Designing a minibinder against TusB

A tyrosine, with its broad ring and hydrogen-bonding hydroxyl, sits on a helix at the binding site of TusB, a bacterial sulfurtransferase complex subunit. A 68-residue minibinder meets this site with two helices. All structures and binding effects described here are computed, not measured.

Target sequence: MGTLYLVTRSPFERGSWELALRLAAPGDGLCFIQDGVLAVRGPEPLVAKISELEQSGIRIWYLKEDLSARGLQAAQEKTIDYDKLAELVTEFKRIIT

Starting binder: SKEEEKEEKLEEAIIRKKNYEKILAILKKKLEDEIKNSKDKEIIKKLLEALRIFSDMYEEFLKEAFNN

Modelled complex:
């Protein structure tokens, strides 16, 4: 099991989420939480990049509570709650923010 | 209006604060259960690391959102 990246900042803020997207490799996970869940709205190049990463073997999750707080939705199979997030932190080798 | 936008940002911050409190509580309970029942040292270490990370994120959020 690889690294779990917690993406917490809005993609509309400068630069912070891009590092995780560049560093993630097959077997890693990306979990969008807090303002990071805004990634579901784009921009389109970001949405395409996330899809490419997923197809390459990187697992993608969005925190349900943070989506709901912002009136957003993600695909049901990629949406997780607090309990699942707590499980994920024990399943990966390390966590990076 | 400016008053409406300011009130919306405060409401949003309160929700985010509660979200942090919930994930911290869940992690603490999982840690307590692991110590009590399983005592898997590797799992305990990961839960402690997660608690540190989310606690640091929570404190940073509090400073930014409430200007403490």
């Amino acid at each position: 099991m690889g690294t779990l990246y917690l993406v917490t900042r809005s993609p509309f803020e400068r630069g912070s989420w891009e590092l995780a997207l560049r560093l993630a490799a097959p077997g890693d996970g990306l979990c969008f939480i807090q303002d990071g869940v805004l990634a579901v709205r784009g921009p389109e190049p970001l949405v395409a990049k996330i899809s490419e990463l997923e197809q390459s073997g990187i697992r993608i999750w969005y925190l349900k509570e943070d989506l709901s707080a912002r009136g957003l939705q993600a695909a049901q199979e990629k949406t997780i709650d607090y309990d699942k997030l707590a499980e994920l932190v024990t399943e990966f080798k390390r966590i990076i923010t | 209006s400016k008053e409406e936008e300011k009130e919306e940002k405060l409401e949003e911050a309160i929700i985010r604060k509660k979200n942090y409190e919930k994930i911290l509580a869940i992690l603490k309970k999982k840690l307590e259960d692991e110590i009590k029942n399983s005592k898997d040292k590797e799992i305990i270490k990961k839960l402690l690391e997660a608690l540190r990370i989310f606690s640091d994120m929570y404190e940073e959020f509090l400073k930014e959102a409430f200007n403490n």

The binder's first helix lies along the target's Y82, L85 and A86 and reaches Q34. Its second covers the target's V89 and T90 and the strand residues L6 and I95. Mutations are always in the binder, and each mutant is compared with the parent sequence, the best design so far.

What happens with K to M at position 22 and E to Y at position 60?

Result: A large predicted loss, with no reliable binding pose. The binder's K22 rests against the target's Y82 in the parent, while position 60 has no stable contact. Methionine could also pack on a ring, so the contacts offer no clear explanation.

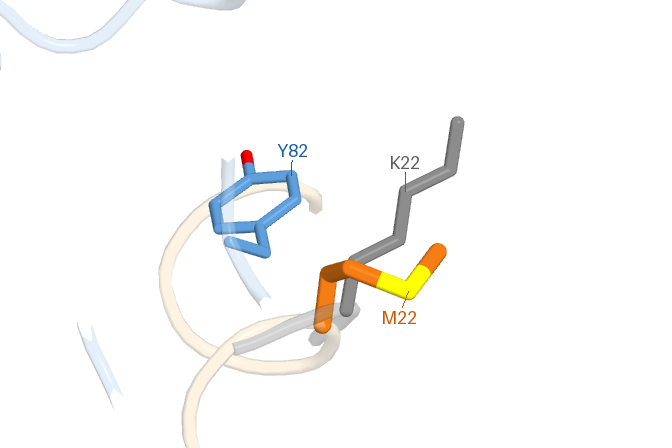
K to M at position 22 beside target Y82, with the old side chain gray, the new one orange and target residues blue. Only one of the repeated predictions is pictured each time, with dashes for its possible hydrogen bonds; the text goes by what most predictions agree on, which may be fewer bonds.

How does the binder respond to R to Q at position 16 and K to M at position 30?

Result: Predicted affinity falls, and the pose becomes uncertain. The binder's R16 hydrogen-bonds to target Q34 but sits near the like-charged R70, and its K30 packs against target A86. Any relief from repulsion apparently fails to offset the cost of the pair.

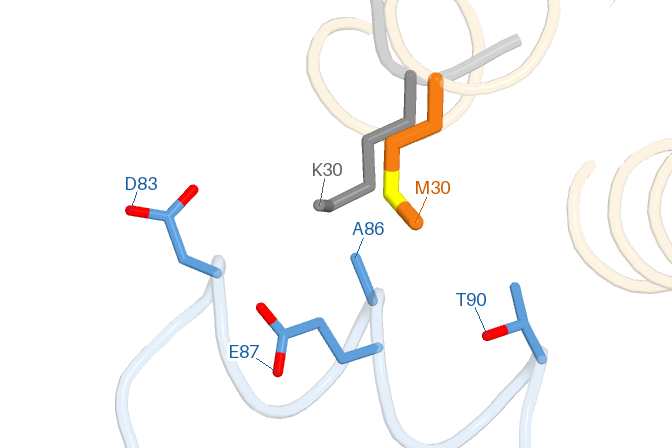
K to M at position 30, with target D83, A86, E87 and T90.

What about K to A at position 30 and K to E at position 46?

Result: The pair is predicted to be very damaging, leaving no dependable pose. Alanine shortens the side chain that meets target A86. The parent's K46 hydrogen-bonds to the backbone of target T90 and F92, where a helix ends. Exposed carbonyl oxygens there should suit a positive donor and repel glutamate.

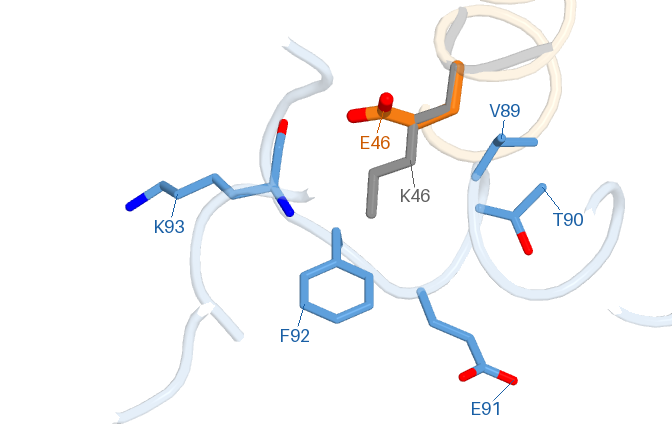
K to E at position 46, overlaid on the earlier pose, with target V89 through K93.

What follows from I to E at position 43 and I to V at position 53?

Result: Predicted affinity drops sharply, and the binder cannot be placed reliably. These second-helix isoleucines cover target T90 and I95, respectively. Charging one and shortening the other may weaken that nonpolar packing.

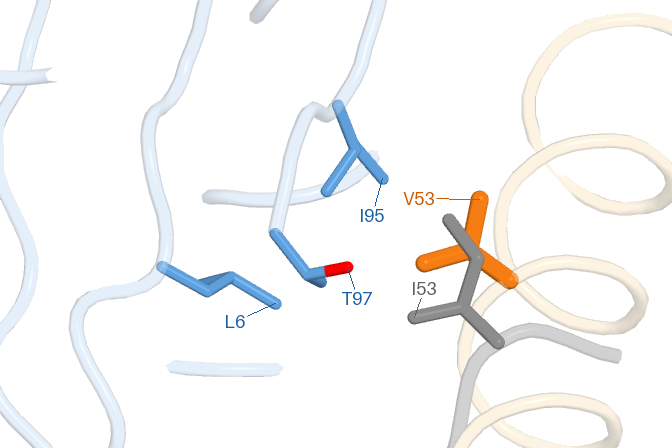
I to V at position 53, with target L6, I95 and T97.

How does a mutant with I to Q at position 15 and K to R at position 46 compare?

Result: A predicted gain, making this the parent sequence. The binder's R46 keeps the backbone hydrogen bonds to target T90 and F92 and adds packing on F92, plausibly through its broad guanidinium group. Position 15 gives up a faint contact with target A69, and binder Y20 replaces R16 as the hydrogen-bond partner of target Q34. Neither mutation can be credited alone.

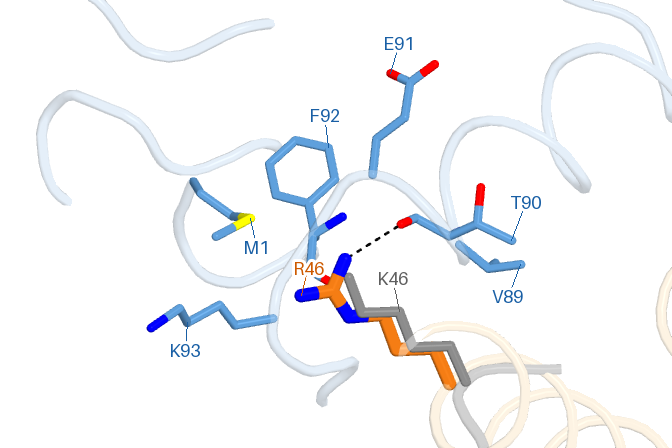
K to R at position 46, with target M1 and V89 through K93.

What is the effect of I to V at both positions 23 and 43?

Result: Predicted affinity is much lower. The binder's V23 still meets target Y82 but no longer reaches L85. Its V43 keeps contact with target T90, although R46 loses its hydrogen bond there. Small additions at target Y82 and K93 apparently cannot compensate.

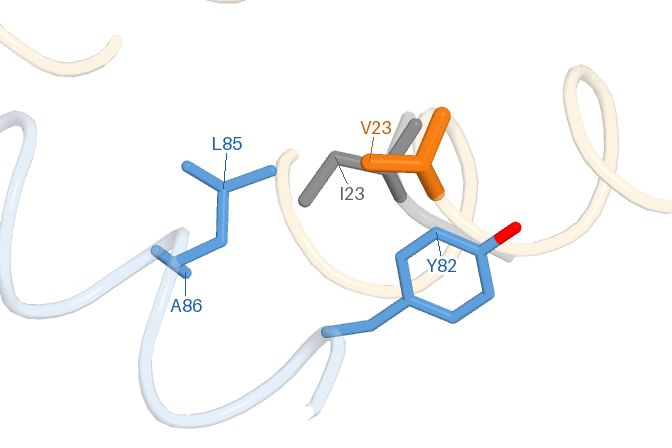
I to V at position 23, with target Y82, L85 and A86.

What comes of N to G at position 19 and A to G at position 25?

Result: A large predicted gain, and both mutations carry forward. Position 19 loses its hydrogen bond and most of its packing with target Y82, while position 25 stays off the interface. Binder Q15 now hydrogen-bonds to target D66 and packs on A69, and binder I23 adds target A86, though F54 leaves target I33. Glycine usually destabilizes helices, but here the lost bulk may let the first helix settle closer.

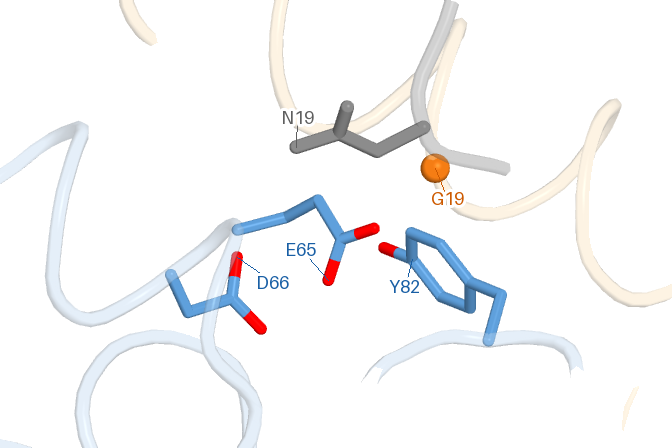
N to G at position 19, with target E65, D66 and Y82.

How do E to R at position 49 and A to S at position 65 fare?

Result: They are predicted to be tolerated, with essentially no change, so the parent stays. Where glutamate only grazes the target, R49 hydrogen-bonds to the backbone of target V89, F92 and K93 and packs on I95. Position 65 has no stable contact either way. Lost contacts from binder I26, I43 and R46 to target A86, T90 and F92, respectively, may cancel the benefit.

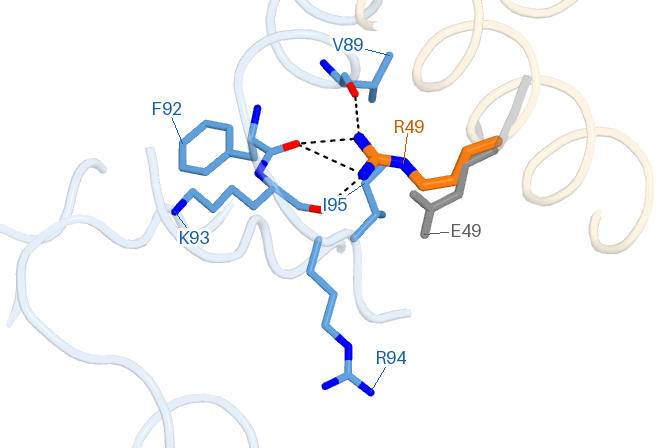
E to R at position 49, with target V89, F92, K93, R94 and I95.

What if R to I at position 16 accompanies E to R at position 49?

Result: Predicted affinity rises, and this mutant becomes the parent. R49 makes the same bonds, and the same contacts are lost. Binder I16 packs on target Q34, which arginine by now only brushes. Binder Q15 gains a hydrogen bond to target R70, R46 gains one to the target's E91 backbone, and F54 packs on target V89. The contrast with the previous mutant points to I16, perhaps because it removes a positive charge near R70.

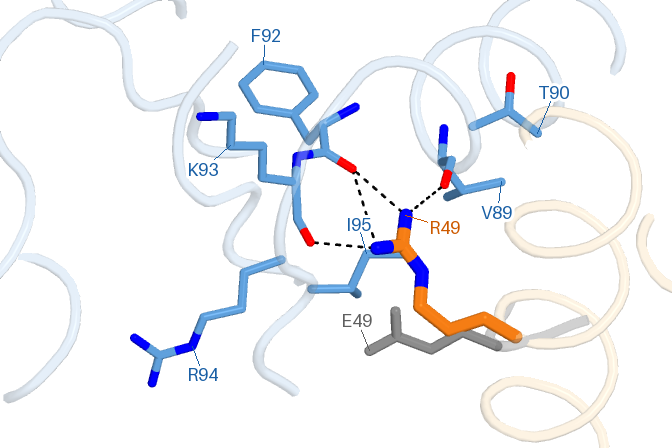
E to R at position 49, with target V89, T90 and F92 through I95.

What happens with A to V at position 50 and F to H at position 54?

Result: A heavy predicted loss, without a credible pose. In the parent, A50 fits against target V89, and F54 covers target L6 and V89. Valine may crowd this spot, and polar histidine is probably a poor match for it.

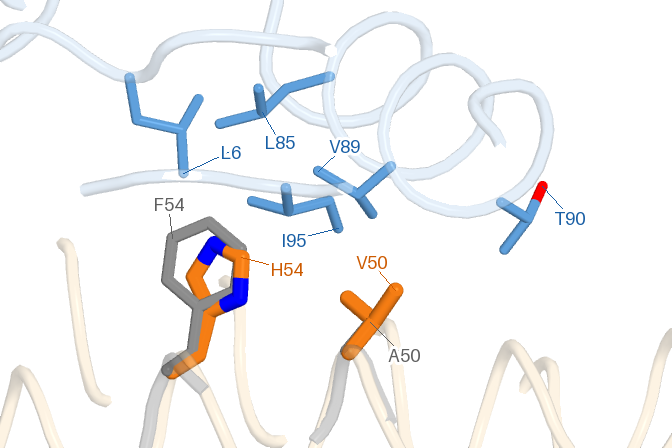
A to V at position 50 and F to H at position 54, overlaid on the earlier pose, with target L6, L85, V89, T90 and I95.

What about I to Y at position 16 and F to A at position 54?

Result: Predicted affinity falls steeply, and no pose is well defined. Tyrosine may be too bulky beside target Q34, while alanine would leave target L6 and V89 uncovered.

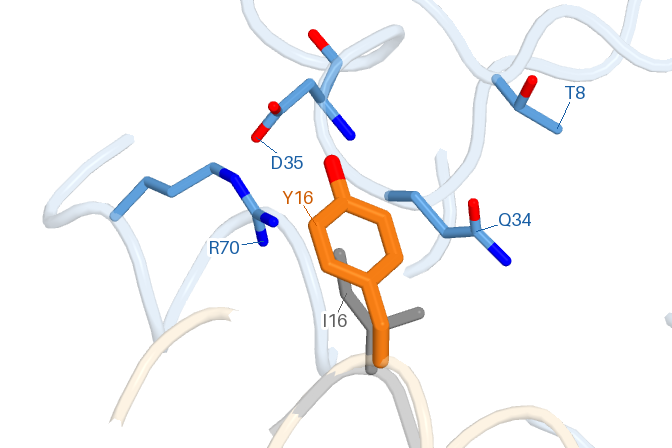
I to Y at position 16, overlaid on the earlier pose, with target T8, Q34, D35 and R70.

How does the binder take I to A at position 23 and R to W at position 46?

Result: The mutations are predicted to be severely damaging, with the pose unresolved. Alanine is unlikely to span target Y82, L85 and A86 as isoleucine does. Tryptophan lacks the charge and flexibility of R46, which bonds to the backbone of target T90 and E91.

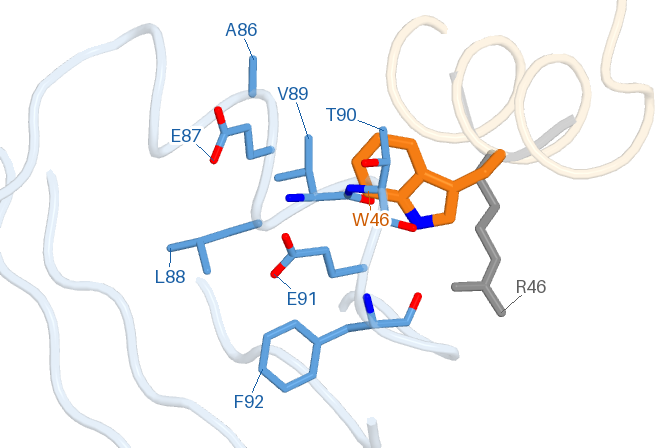
R to W at position 46, overlaid on the earlier pose, with target A86 through F92.

What follows from Y to H at position 20 and I to V at position 23?

Result: Predicted affinity is far lower, and the binder adopts another pose. Position 20 leaves target Q34 to hydrogen-bond with target E65 and pack on Y82. V23 retains the parent's partners, so losing the tyrosine's hold on Q34 may contribute to the shift.

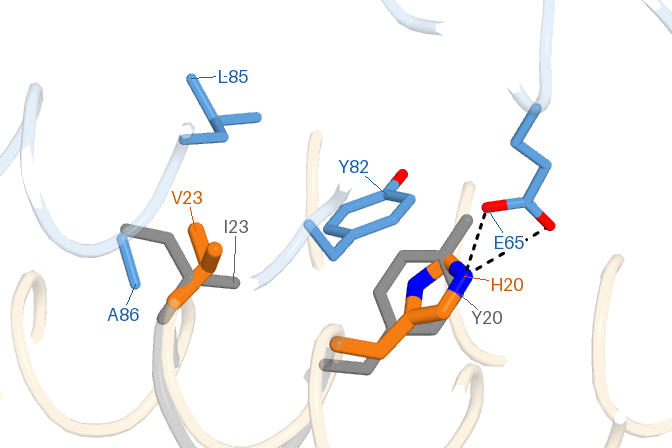
Y to H at position 20 and I to V at position 23, with the old binder overlaid on the new pose beside target E65, Y82, L85 and A86.

What is the effect of L to N at position 27 and R to Y at position 46?

Result: A large predicted loss, with no trustworthy pose. Asparagine puts a polar group where leucine covers target A86, and tyrosine probably cannot reproduce arginine's bonds at the end of the target helix.

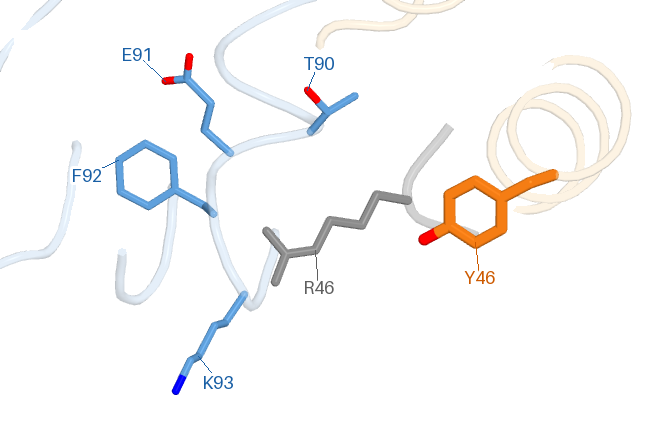
R to Y at position 46, overlaid on the earlier pose, with target T90 through K93.

How do L to I at position 27 and K to E at position 30 compare with the parent?

Result: Predicted affinity falls a long way. Both positions go from packing on target A86 to scarcely reaching it, and binder Q15 loses its bond to target R70. Isoleucine's branching may fit poorly, and glutamate may be repelled by the target's nearby E87.

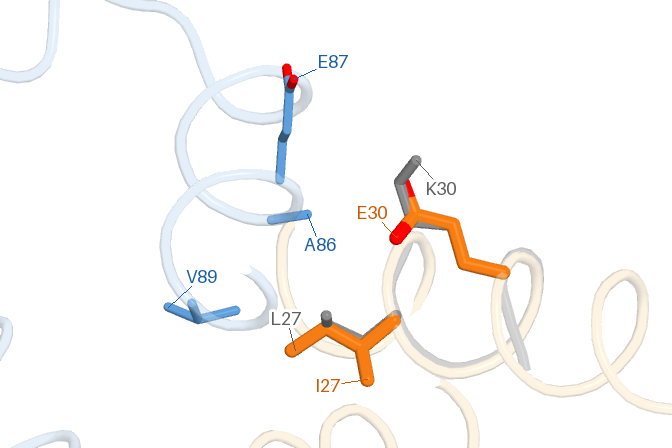
L to I at position 27 and K to E at position 30, with target A86, E87 and V89.

What comes of R to Q at position 46 and I to T at position 53?

Result: The pair is predicted to be highly damaging, and the pose changes. Position 46 trades its backbone bonds at target T90 and E91 for packing on I96, while position 53 moves from target I95 to T97. Losing both charge and nonpolar bulk may let the second helix slip.

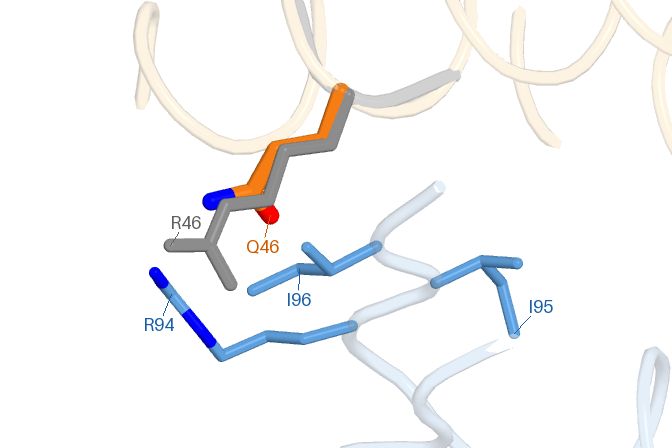
R to Q at position 46, with the old binder overlaid on the new pose beside target R94, I95 and I96.

The best design carries Q15, I16, G19, G25, R46 and R49. Its modelled interface is confident, and its predicted affinity is far higher than that of the starting binder.

Final binder: SKEEEKEEKLEEAIQIKKGYEKILGILKKKLEDEIKNSKDKEIIKRLLRALRIFSDMYEEFLKEAFNN

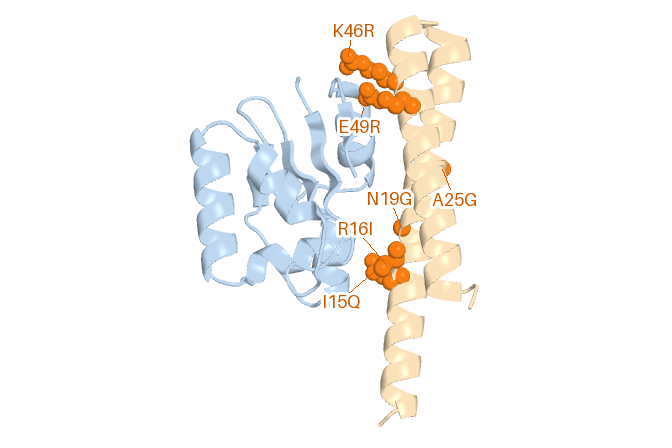
The final complex, with the target pale blue, the binder pale orange and side chains that differ from the start as orange spheres.

Because the mutations come in pairs, preferences at single positions are inferences. On the binder's first helix, the predictions favor I23 and L27 over target Y82, L85 and A86, with K22 and K30 alongside. They also favor I16 and Y20 at target Q34, a polar Q15 toward target D66 and R70, and glycine at position 19, tested together with G25.

On the second helix, they favor arginine at position 46, facing the target backbone where its helix ends, and accept another at position 49. A small A50 and large nonpolar I53 and F54 cover target V89, I95 and L6. The changes to avoid, according to the predictions, are shrinking the nonpolar contact residues or making them polar, placing acid at position 30 or 46, and replacing R46 with a neutral or aromatic side chain.